Swaps in a nanobody modelled against dephospho-CoA kinase

Target, dephospho-CoA kinase from Thermoactinomycetaceae (possibly one domain of it): MIIGLTGGIATGKSTVSKMFQERGAKIIDADQIARLVVEPETEGLQQVVAAFGEGVLDSQGRLNRKALADIIFHNPNARQRLNTILHPLIRTEMKRQTAEFQRENVEAVIIWDVPLLFESGLTQLVEKVIVVYIPESLQIMRLMERDQLSEREAKARLGAQLSIEEKKKMADFVIDNSQPVLHTERQVDQLWNYLALKNG
Starting nanobody, the first template: EVQLVESGGGLVQAGESLRLSCAASGSISNVSKMGWYRQPPGKQREGVAAIYSWGNTAYAESVKGRFAISKANAKNTVYLQMNSLRPEDTAVYYCKVVANGIDYWGQGTQVTVSS

The predicted pose of the binder on its target:
């Protein structure tokens, strides 16, 4: 079965993802795949260079993420062009890794770990959606501490995404990570037992 | 209300073929997965085959190379072609459709394979 796992900024999604992995879930990490598809000598990097020029490469032939960010920062058309290149490659690799796990076990519980699952339109490809939830006020506090941000800066970063409350409403399952880790782990245990018995 | 209806089950001899079908009686949108499960006599229900919205398929090891899952996208219909049937394939076969986070199950169809 394919399960989407998402959350919001500073909700602790990586902690919950690890808890599922420890129980036997197969994790497909969208952020790792996004880096993988533009590694040196990949088709993805060749397409990015063809679209934006060799100026997006560093001296070692790797993607210079700062140079690319500078190109797309003030240019919505350039940003859309980049997304048109990368999104199909990321989706293809996620599907390839999924098929690999399914060849080994048709009943595998496969988690698509995607920070922007709703915003990227991936929810229709998965069977269920898990949202790792904390209240927005706690998101702000954790983000300010983690990244050394002002409250205004933290609110601006949260505002760039769908709110955690909107994501919670759209979720099939919610893991509340606002309490001590033991309470989170109990919720993961309960959901894992449900998914593993209902595996299909 | 949506109901799934399986058909194509029956009694066959070992080595023969059957084709199961499963059709929705109502409208279902945003289907992410269709699949087949079976419950052998006195055993737990087990996964047999699945097909995802983008066309990828998965099979239980016991049926690989003998069974083929397919779908008719326009009709929300899923098929299971079962070739080279064996007595151990004897079970009640269930279809499942997953759409918008909702699991839909059929009532099941009996497949009996005699030696």
């Amino acid at each position: 079965m394919i399960i989407g796992l998402t959350g919001g900024i500073a909700t602790g999604k990586s902690t919950v993802s690890k808890m599922f992995q420890e129980r036997g879930a197969k994790i497909i990490d969208a952020d790792q795949i996004a880096r993988l598809v533009v590694e040196p000598e990949t088709e993805g990097l060749q397409q990015v260079v063809a679209a934006f020029g060799e100026g997006v490469l560093d001296s070692q032939g790797r993607l210079n993420r700062k140079a690319l960010a500078d190109i797309i920062f003030h240019n919505p058309n350039a940003r859309q062009r980049l997304n048109t290149i990368l999104h199909p490659l990321i989706r293809t690799e996620m599907k390839r890794q999924t098929a690999e796990f399914q060849r080994e076990n048709v009943e595998a519980v496969i988690i698509w770990d995607v920070p922007l699952l709703f915003e990227s339109g991936l929810t229709q490809l998965v069977e269920k959606v898990i949202v790792v939830y904390i209240p927005e006020s706690l998101q702000i506090m954790r983000l300010m501490e983690r990244d050394q941000l002002s409250e205004r800066e933290a609110k601006a970063r949260l505002g760039a995404q769908l709110s955690i409350e909107e994501k919670k409403k759209m979720a099939d399952f919610v893991i509340d990570n606002s309490q001590p880790v033991l309470h989170t782990e109990r919720q993961v245990d309960q959901l894992w037992n449900y998914l593993a018995l209902k595996n299909g | 209300e949506v109901q799934l209806v399986e058909s194509g089950g029956g009694l066959v001899q070992a080595g023969e073929s059957l084709r199961l079908s499963c059709a929705a009686s109502g409208s279902i949108s945003n289907v992410s997965k269709m699949g087949w499960y079976r419950q052998p006599p006195g055993k737990q229900r087990e996964g047999v085959a699945a097909i995802y919205s983008w066309g990828n398929t998965a099979y239980a090891e016991s049926v690989k190379g003998r069974f083929a899952i397919s779908k008719a996208n326009a009709k929300n219909t899923v098929y299971l072609q079962m070739n080279s049937l064996r007595p151990e394939d004897t079970a009640v076969y269930y279809c499942k459709v997953v759409a918008n986070g909702i699991d839909y199950w059929g009532q099941g169809t009996q497949v009996t394979v005699s030696s």

The kinase makes coenzyme A from dephospho-CoA. Structures and binding effects alike are calculated here, not measured. Residues are numbered sequentially along each chain, not by an antibody scheme.

The modelled site on the target combines a greasy patch (Ile2, Trp112, Leu125) with polar and charged residues, chiefly Lys95, Gln102, Glu127 and Lys128. In the nanobody's CDR1, Ser32 hydrogen-bonds to the backbone of target Val126, and Lys33 forms a salt bridge with target Glu127. In CDR2, Tyr52 packs on Ile2 and Gln102 and hydrogen-bonds to Gln102 and Glu127, while Trp54 fills the greasy patch. In CDR3, Val98 packs on Glu127, the backbone of Gly101 hydrogen-bonds to Lys128, and Asp103 forms a salt bridge with Lys128.

1. Trial 1 makes two swaps, Ser32 to Ala in CDR1 and Asp103 to Ile in CDR3. The pair is predicted to impair binding severely, so the template stays. Ser32 had its hydrogen bond to the Val126 backbone and Asp103 its salt bridge with Lys128; with both replaced, the model no longer settles on a placement. Ile cannot pair with a lysine's charge, which may be part of the reason, but the two swaps are not separated here.

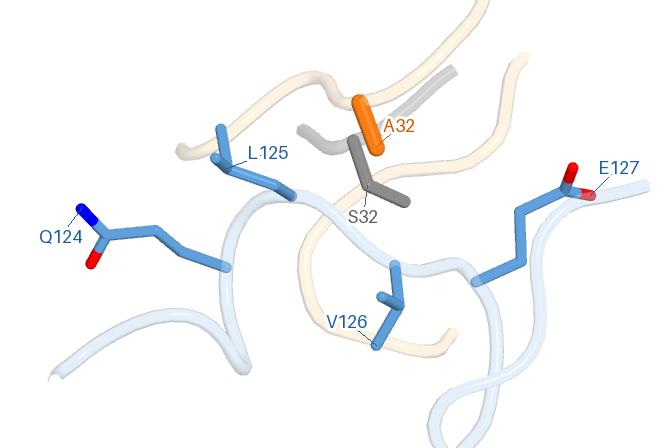
Trial 1: Ser32 to Ala, old side chain gray and new one orange, near target residues Gln124, Leu125, Val126 and Glu127 in blue. Only one of the repeated predictions is pictured each time, with dashes for its possible hydrogen bonds; the description keeps to bonds found in a majority of the models.

2. Trial 2 combines Tyr59 to Glu, at the end of CDR2, with Val98 to Leu in CDR3. The variant is much less likely to bind, by the model, and is dropped. Tyr59 only grazes target Val106, whereas Val98 packs on Glu127; the variant gets no reliable placement. Putting a negative charge where an aromatic ring sat beside a valine is a plausible cause, though the leucine cannot be cleared.

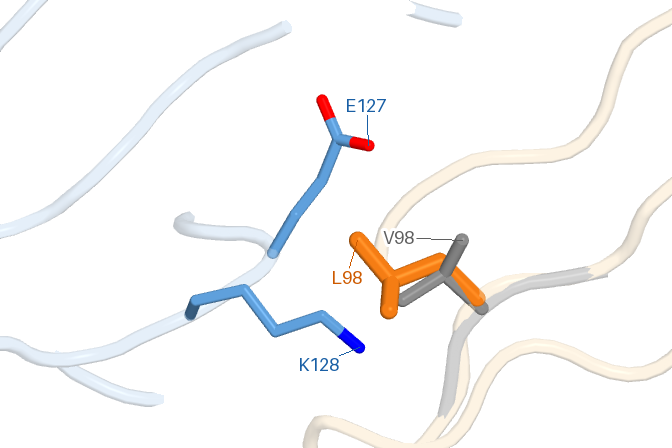
Trial 2: Val98 to Leu, with the variant laid onto the earlier design's pose, near target residues Glu127 and Lys128.

3. Trial 3 pairs Ser29 to Thr with Ser32 to Ala, both in CDR1. This pair is predicted to improve binding, and it becomes the template. Residue 29 has no steady contact with the target before or after. Ala32 gives up the hydrogen bond to the Val126 backbone and keeps only light contact with Gln124, Leu125, Val126 and Glu127. A small nonpolar side chain may suit this spot, but the contacts alone do not explain the gain, and Thr29 may share in it.

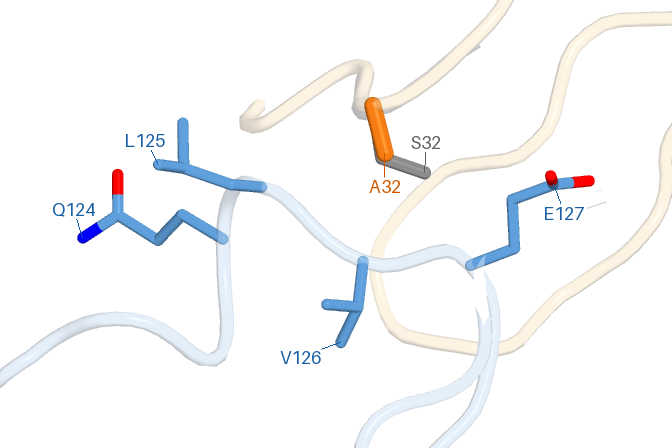
Trial 3: Ser32 to Ala beside target residues Gln124, Leu125, Val126 and Glu127.

4. Trial 4 swaps Lys33 to Phe and Tyr52 to Trp. The pair is predicted to impair binding severely, and the template stands. Phe33 still packs on Glu127 but has lost the salt bridge. Trp52 still packs on Ile2 and Gln102 and hydrogen-bonds to Glu127, but no longer to Gln102. A new hydrogen bond from the backbone of the nanobody's Gly47 to target Glu107 does not make up for this. The likeliest reason is the missing positive charge opposite Glu127.

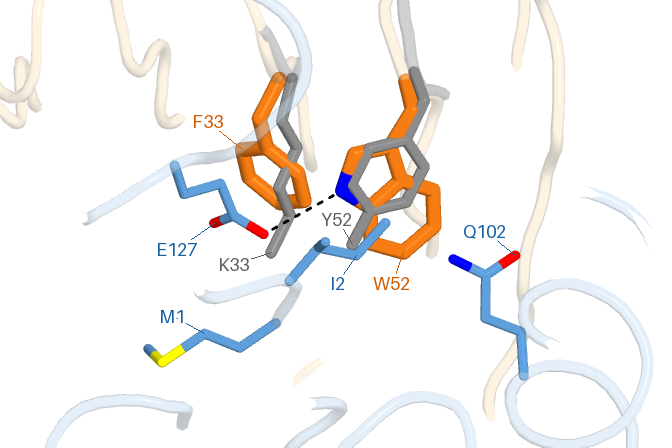
Trial 4: Lys33 to Phe and Tyr52 to Trp, with target residues Met1, Ile2, Gln102 and Glu127.

5. Trial 5 swaps Tyr52 to Arg and Ile102 to Leu. The variant is far less likely to bind, by the model, and is set aside. Ile102 only brushes Lys128, and leucine is a close relative. Tyr52 is the larger change: a flexible charged chain replaces the ring that packed on Ile2 and Gln102, which probably accounts for much of the loss. No trustworthy placement remains to show what Arg52 does.

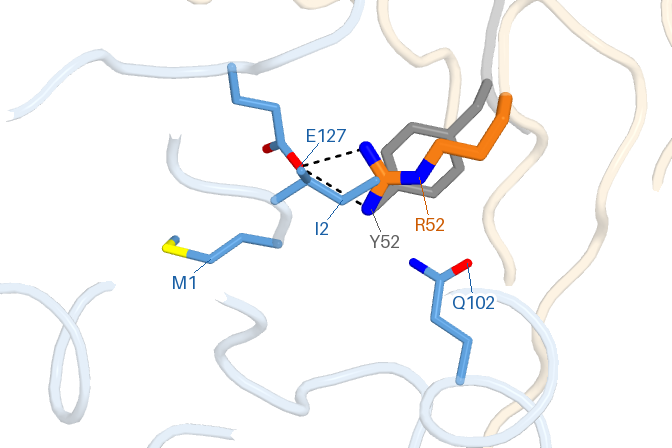
Trial 5: Tyr52 to Arg, with target residues Met1, Ile2, Gln102 and Glu127.

6. Trial 6 returns to Lys33 to Phe, now with Tyr52 to Asn. Binding is again predicted to be badly impaired, and the template is kept. The nanobody moves to another part of the kinase: Phe33 packs on Met141, Met144 and Glu145, while Asn52 packs on Gln148 and hydrogen-bonds to the backbone of Leu149. Without the lysine's charge and the tyrosine's ring, little may be left at these positions to hold the original site.

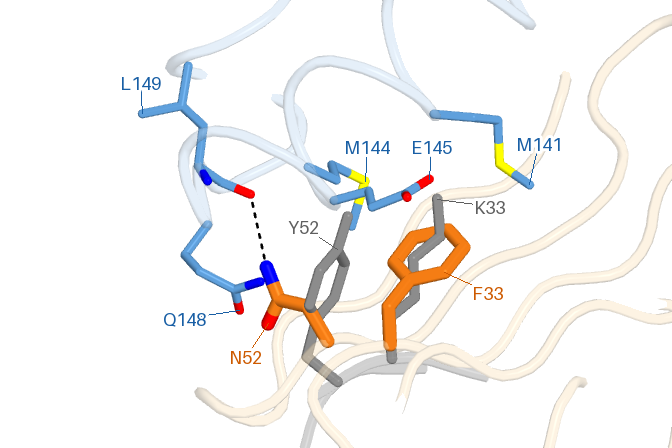
Trial 6: Lys33 to Phe and Tyr52 to Asn, the old binder laid onto the new pose, with target residues Met141, Met144, Glu145, Gln148 and Leu149.

7. Trial 7 swaps Ala32 to Met and Tyr52 to Leu. It is predicted to impair binding, less drastically than the trial before, and is not carried forward. Met32 gains packing on Ile2, Leu125, Val126 and Glu127. Leu52 still packs on Ile2 but loses Gln102 and both hydrogen bonds. Extra greasy contact apparently does not repay the lost polar ones.

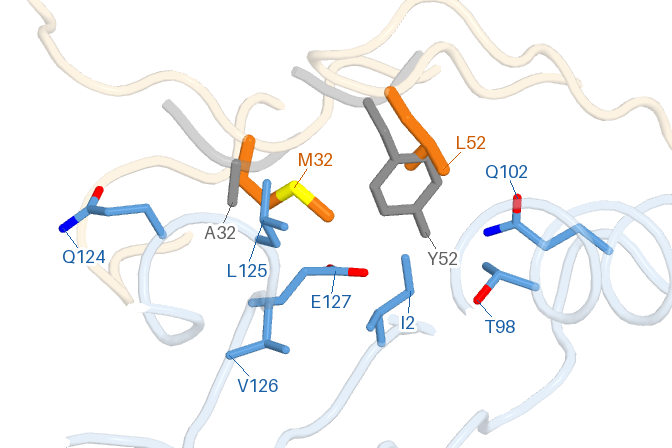
Trial 7: Ala32 to Met and Tyr52 to Leu, with target residues Ile2, Thr98, Gln102, Gln124, Leu125, Val126 and Glu127.

8. Trial 8 swaps Ser53 to Tyr in CDR2 and Asp103 to Glu in CDR3. The model rates the pair much less likely to bind, and the template remains. Tyr53 packs on Leu125, which Ser53 only grazed. Glu103 keeps the negative charge, but its longer side chain pairs with Lys198 instead of Lys128. That exchange may matter, yet one salt bridge for another does not explain so large a drop.

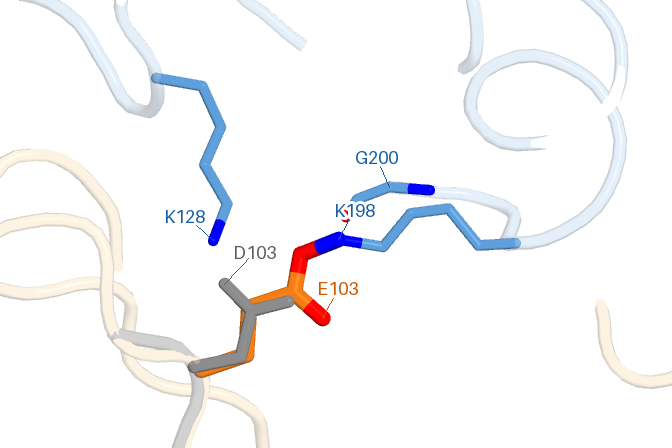
Trial 8: Asp103 to Glu, with target residues Lys128, Lys198 and Gly200.

9. Trial 9 swaps Val98 to Leu and Gly101 to Arg, both in CDR3. Binding is predicted to suffer heavily, so the pair is discarded. Leu98 still packs on Glu127. Arg101 packs on Val129, hydrogen-bonds to the backbone of Met170 and forms a salt bridge with Asp172, and Asn56 gains a hydrogen bond to the Lys95 backbone. In exchange, both the Gly101 backbone hydrogen bond and the Asp103 salt bridge to Lys128 disappear. The bulk of arginine probably disturbs this part of the loop.

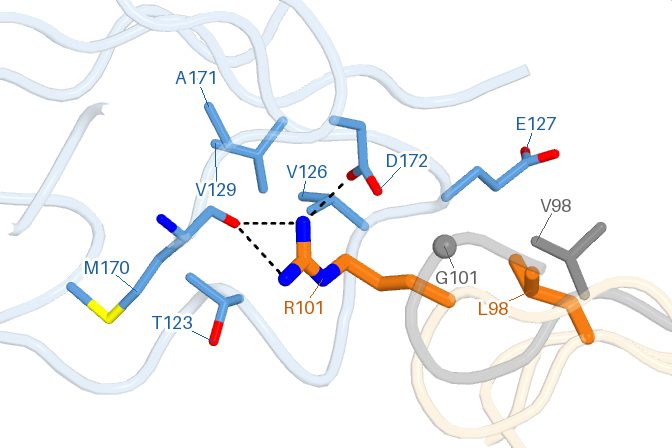
Trial 9: Val98 to Leu and Gly101 to Arg, with target residues Thr123, Val126, Glu127, Val129, Met170, Ala171 and Asp172.

10. Trial 10 swaps Ala32 to Asn and Tyr52 to Phe. The result is a severe predicted loss of binding, and the template holds. Phe52 keeps the ring but lacks the hydroxyl, so it cannot make tyrosine's hydrogen bonds to Gln102 and Glu127. That may be telling, although Asn32 changes too and the model offers no dependable placement.

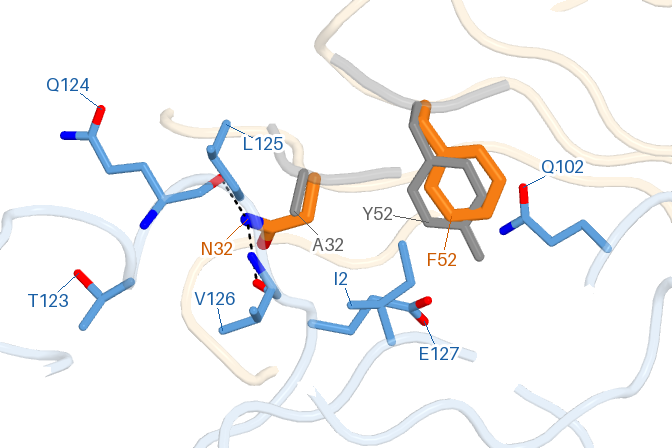
Trial 10: Ala32 to Asn and Tyr52 to Phe, with target residues Ile2, Gln102, Thr123, Gln124, Leu125, Val126 and Glu127.

11. Trial 11 swaps Lys33 to Asn and Val98 to Arg. The variant is much less likely to bind, by the model, and goes no further. Both original residues pack on Glu127, and Lys33 also pairs with its charge. Asn33 cannot do that; Arg98 brings a positive charge back nearby, but evidently not as a working substitute, since the placement is lost.

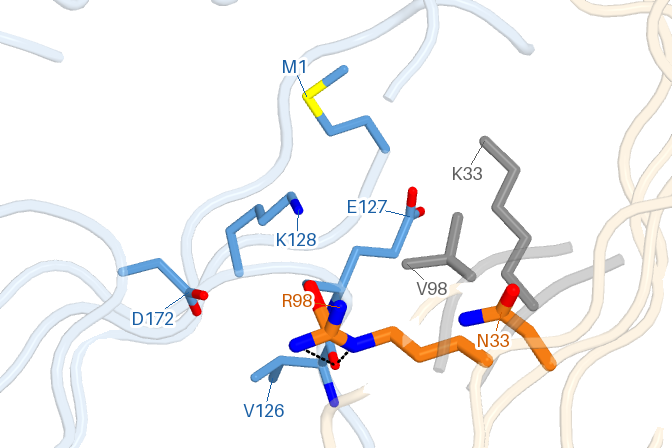
Trial 11: Lys33 to Asn and Val98 to Arg, with target residues Met1, Val126, Glu127, Lys128 and Asp172.

12. Trial 12 swaps Gly55 to Asp and Asn56 to Gln, neighbors in CDR2. The pair is predicted to improve binding and becomes the new template. Asp55 makes no steady contact, as Gly55 made none. Asn56 only skimmed Ala99, whereas Gln56 packs on it and hydrogen-bonds to the Lys95 backbone. Glutamine's extra length plausibly helps, though a contribution from Asp55 cannot be excluded.

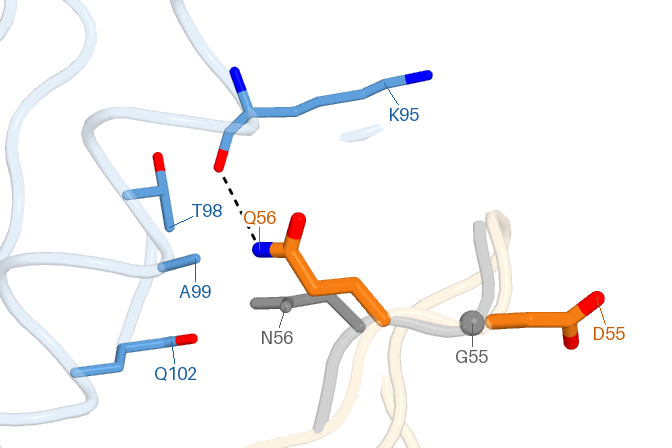
Trial 12: Gly55 to Asp and Asn56 to Gln, with target residues Lys95, Thr98, Ala99 and Gln102.

13. Trial 13 swaps Ala32 to Asn and Lys33 to Arg. It is predicted to impair binding, though not as badly as many others, and the template stays. Asn32 hydrogen-bonds to the backbones of Gln124 and Val126, and Arg33 keeps the salt bridge with Glu127 while adding packing on Met1. Elsewhere, Tyr52 loses its hydrogen bond to Glu127, Trp54 its packing on Trp112, and Gln56 trades the Lys95 backbone for Gln102. The larger side chains may crowd the site and unsettle CDR2.

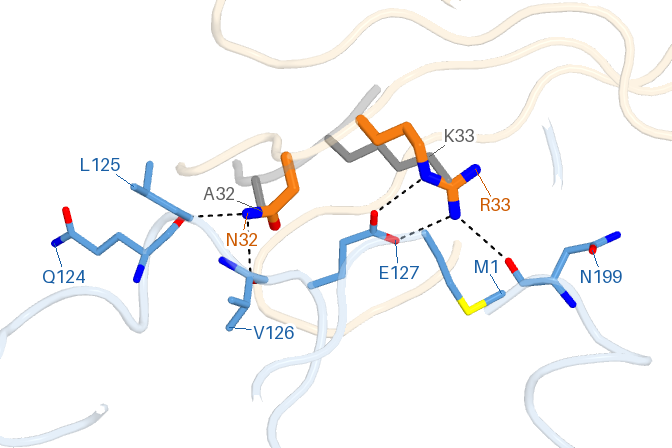
Trial 13: Ala32 to Asn and Lys33 to Arg, with target residues Met1, Gln124, Leu125, Val126, Glu127 and Asn199.

14. Trial 14 swaps Tyr59 to Trp and Gly101 to Met. Binding is predicted to be strongly impaired, and the pair is rejected. Trp59 makes only slight contact with Val106, much as Tyr59 did with Gln102 and Val106. Met101 packs on Glu127, Lys128, Val129 and Asp172 and keeps the backbone hydrogen bond to Lys128. Yet Tyr52 loses its hydrogen bond to Glu127, and Gln56 its bond to the Lys95 backbone. Added bulk at 101 may cost more than its contacts return.

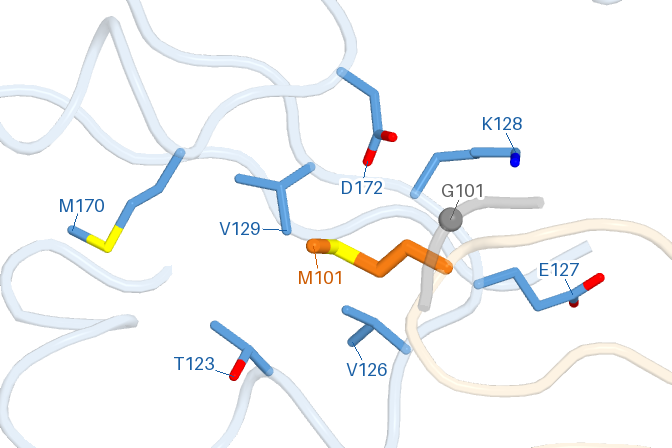
Trial 14: Gly101 to Met, with target residues Thr123, Val126, Glu127, Lys128, Val129, Met170 and Asp172.

15. Trial 15 swaps Asn30 to Leu in CDR1 and Tyr52 to Ser in CDR2. The model makes this variant far less likely to bind, and the template is unchanged. Asn30 only touches Gln124 lightly. Ser52 is too small to replace the tyrosine's packing on Ile2 and Gln102, the more probable cause, but no credible placement is left to check.

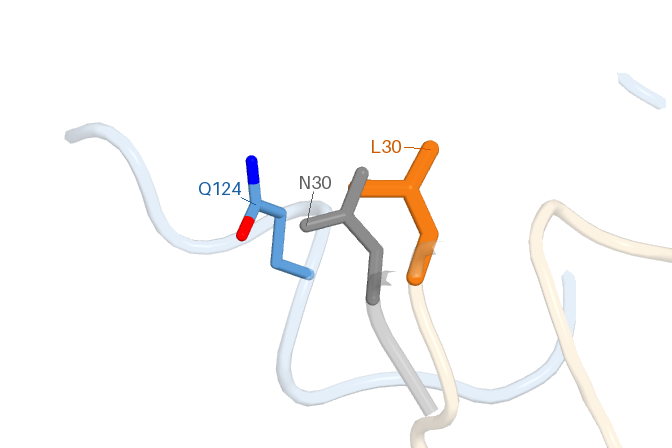
Trial 15: Asn30 to Leu, with the variant laid onto the earlier design's pose, near target residue Gln124.

The best design is therefore the template from trial 12, carrying Ser29 to Thr, Ser32 to Ala, Gly55 to Asp and Asn56 to Gln. It is predicted to bind far better than the starting nanobody, with a confidently modelled interface: EVQLVESGGGLVQAGESLRLSCAASGSITNVAKMGWYRQPPGKQREGVAAIYSWDQTAYAESVKGRFAISKANAKNTVYLQMNSLRPEDTAVYYCKVVANGIDYWGQGTQVTVSS

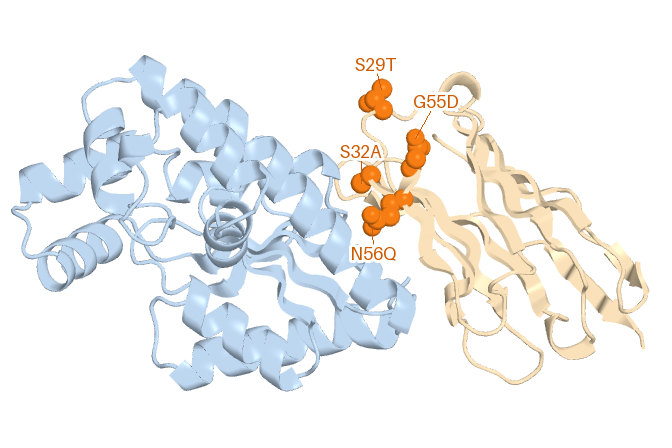
The whole final complex, target pale blue and binder pale orange, with the side chains that differ from the start as orange spheres.

What this target wants from a binder, as far as the predictions go, is a few well-matched side chains rather than the most contact. Position 52 favors tyrosine, whose ring packs on Ile2 and Gln102 and whose hydroxyl hydrogen-bonds to Gln102 and Glu127. Trp, Phe, Leu, Arg, Asn and Ser all fare worse there, though always alongside a second swap. Position 33 favors lysine facing Glu127. Phe and Asn lose the charge and come with severe losses; Arg keeps it and comes with a milder one.

In CDR3, the predictions favor keeping Asp103 to pair with Lys128, Gly101 without a bulky side chain, and Val98 against Glu127, although no swap there was tested alone. At position 32, small Ala appears in the best design, while Met and Asn add contacts or polarity without a predicted benefit. At position 56, Gln looks useful for reaching the Lys95 backbone, with Asp55 possibly helping. Trp54, never varied, fills the greasy patch and is sensibly left alone. The swaps to avoid are those that gain a contact in one place while disturbing Tyr52, Lys33 or the contacts to Lys128.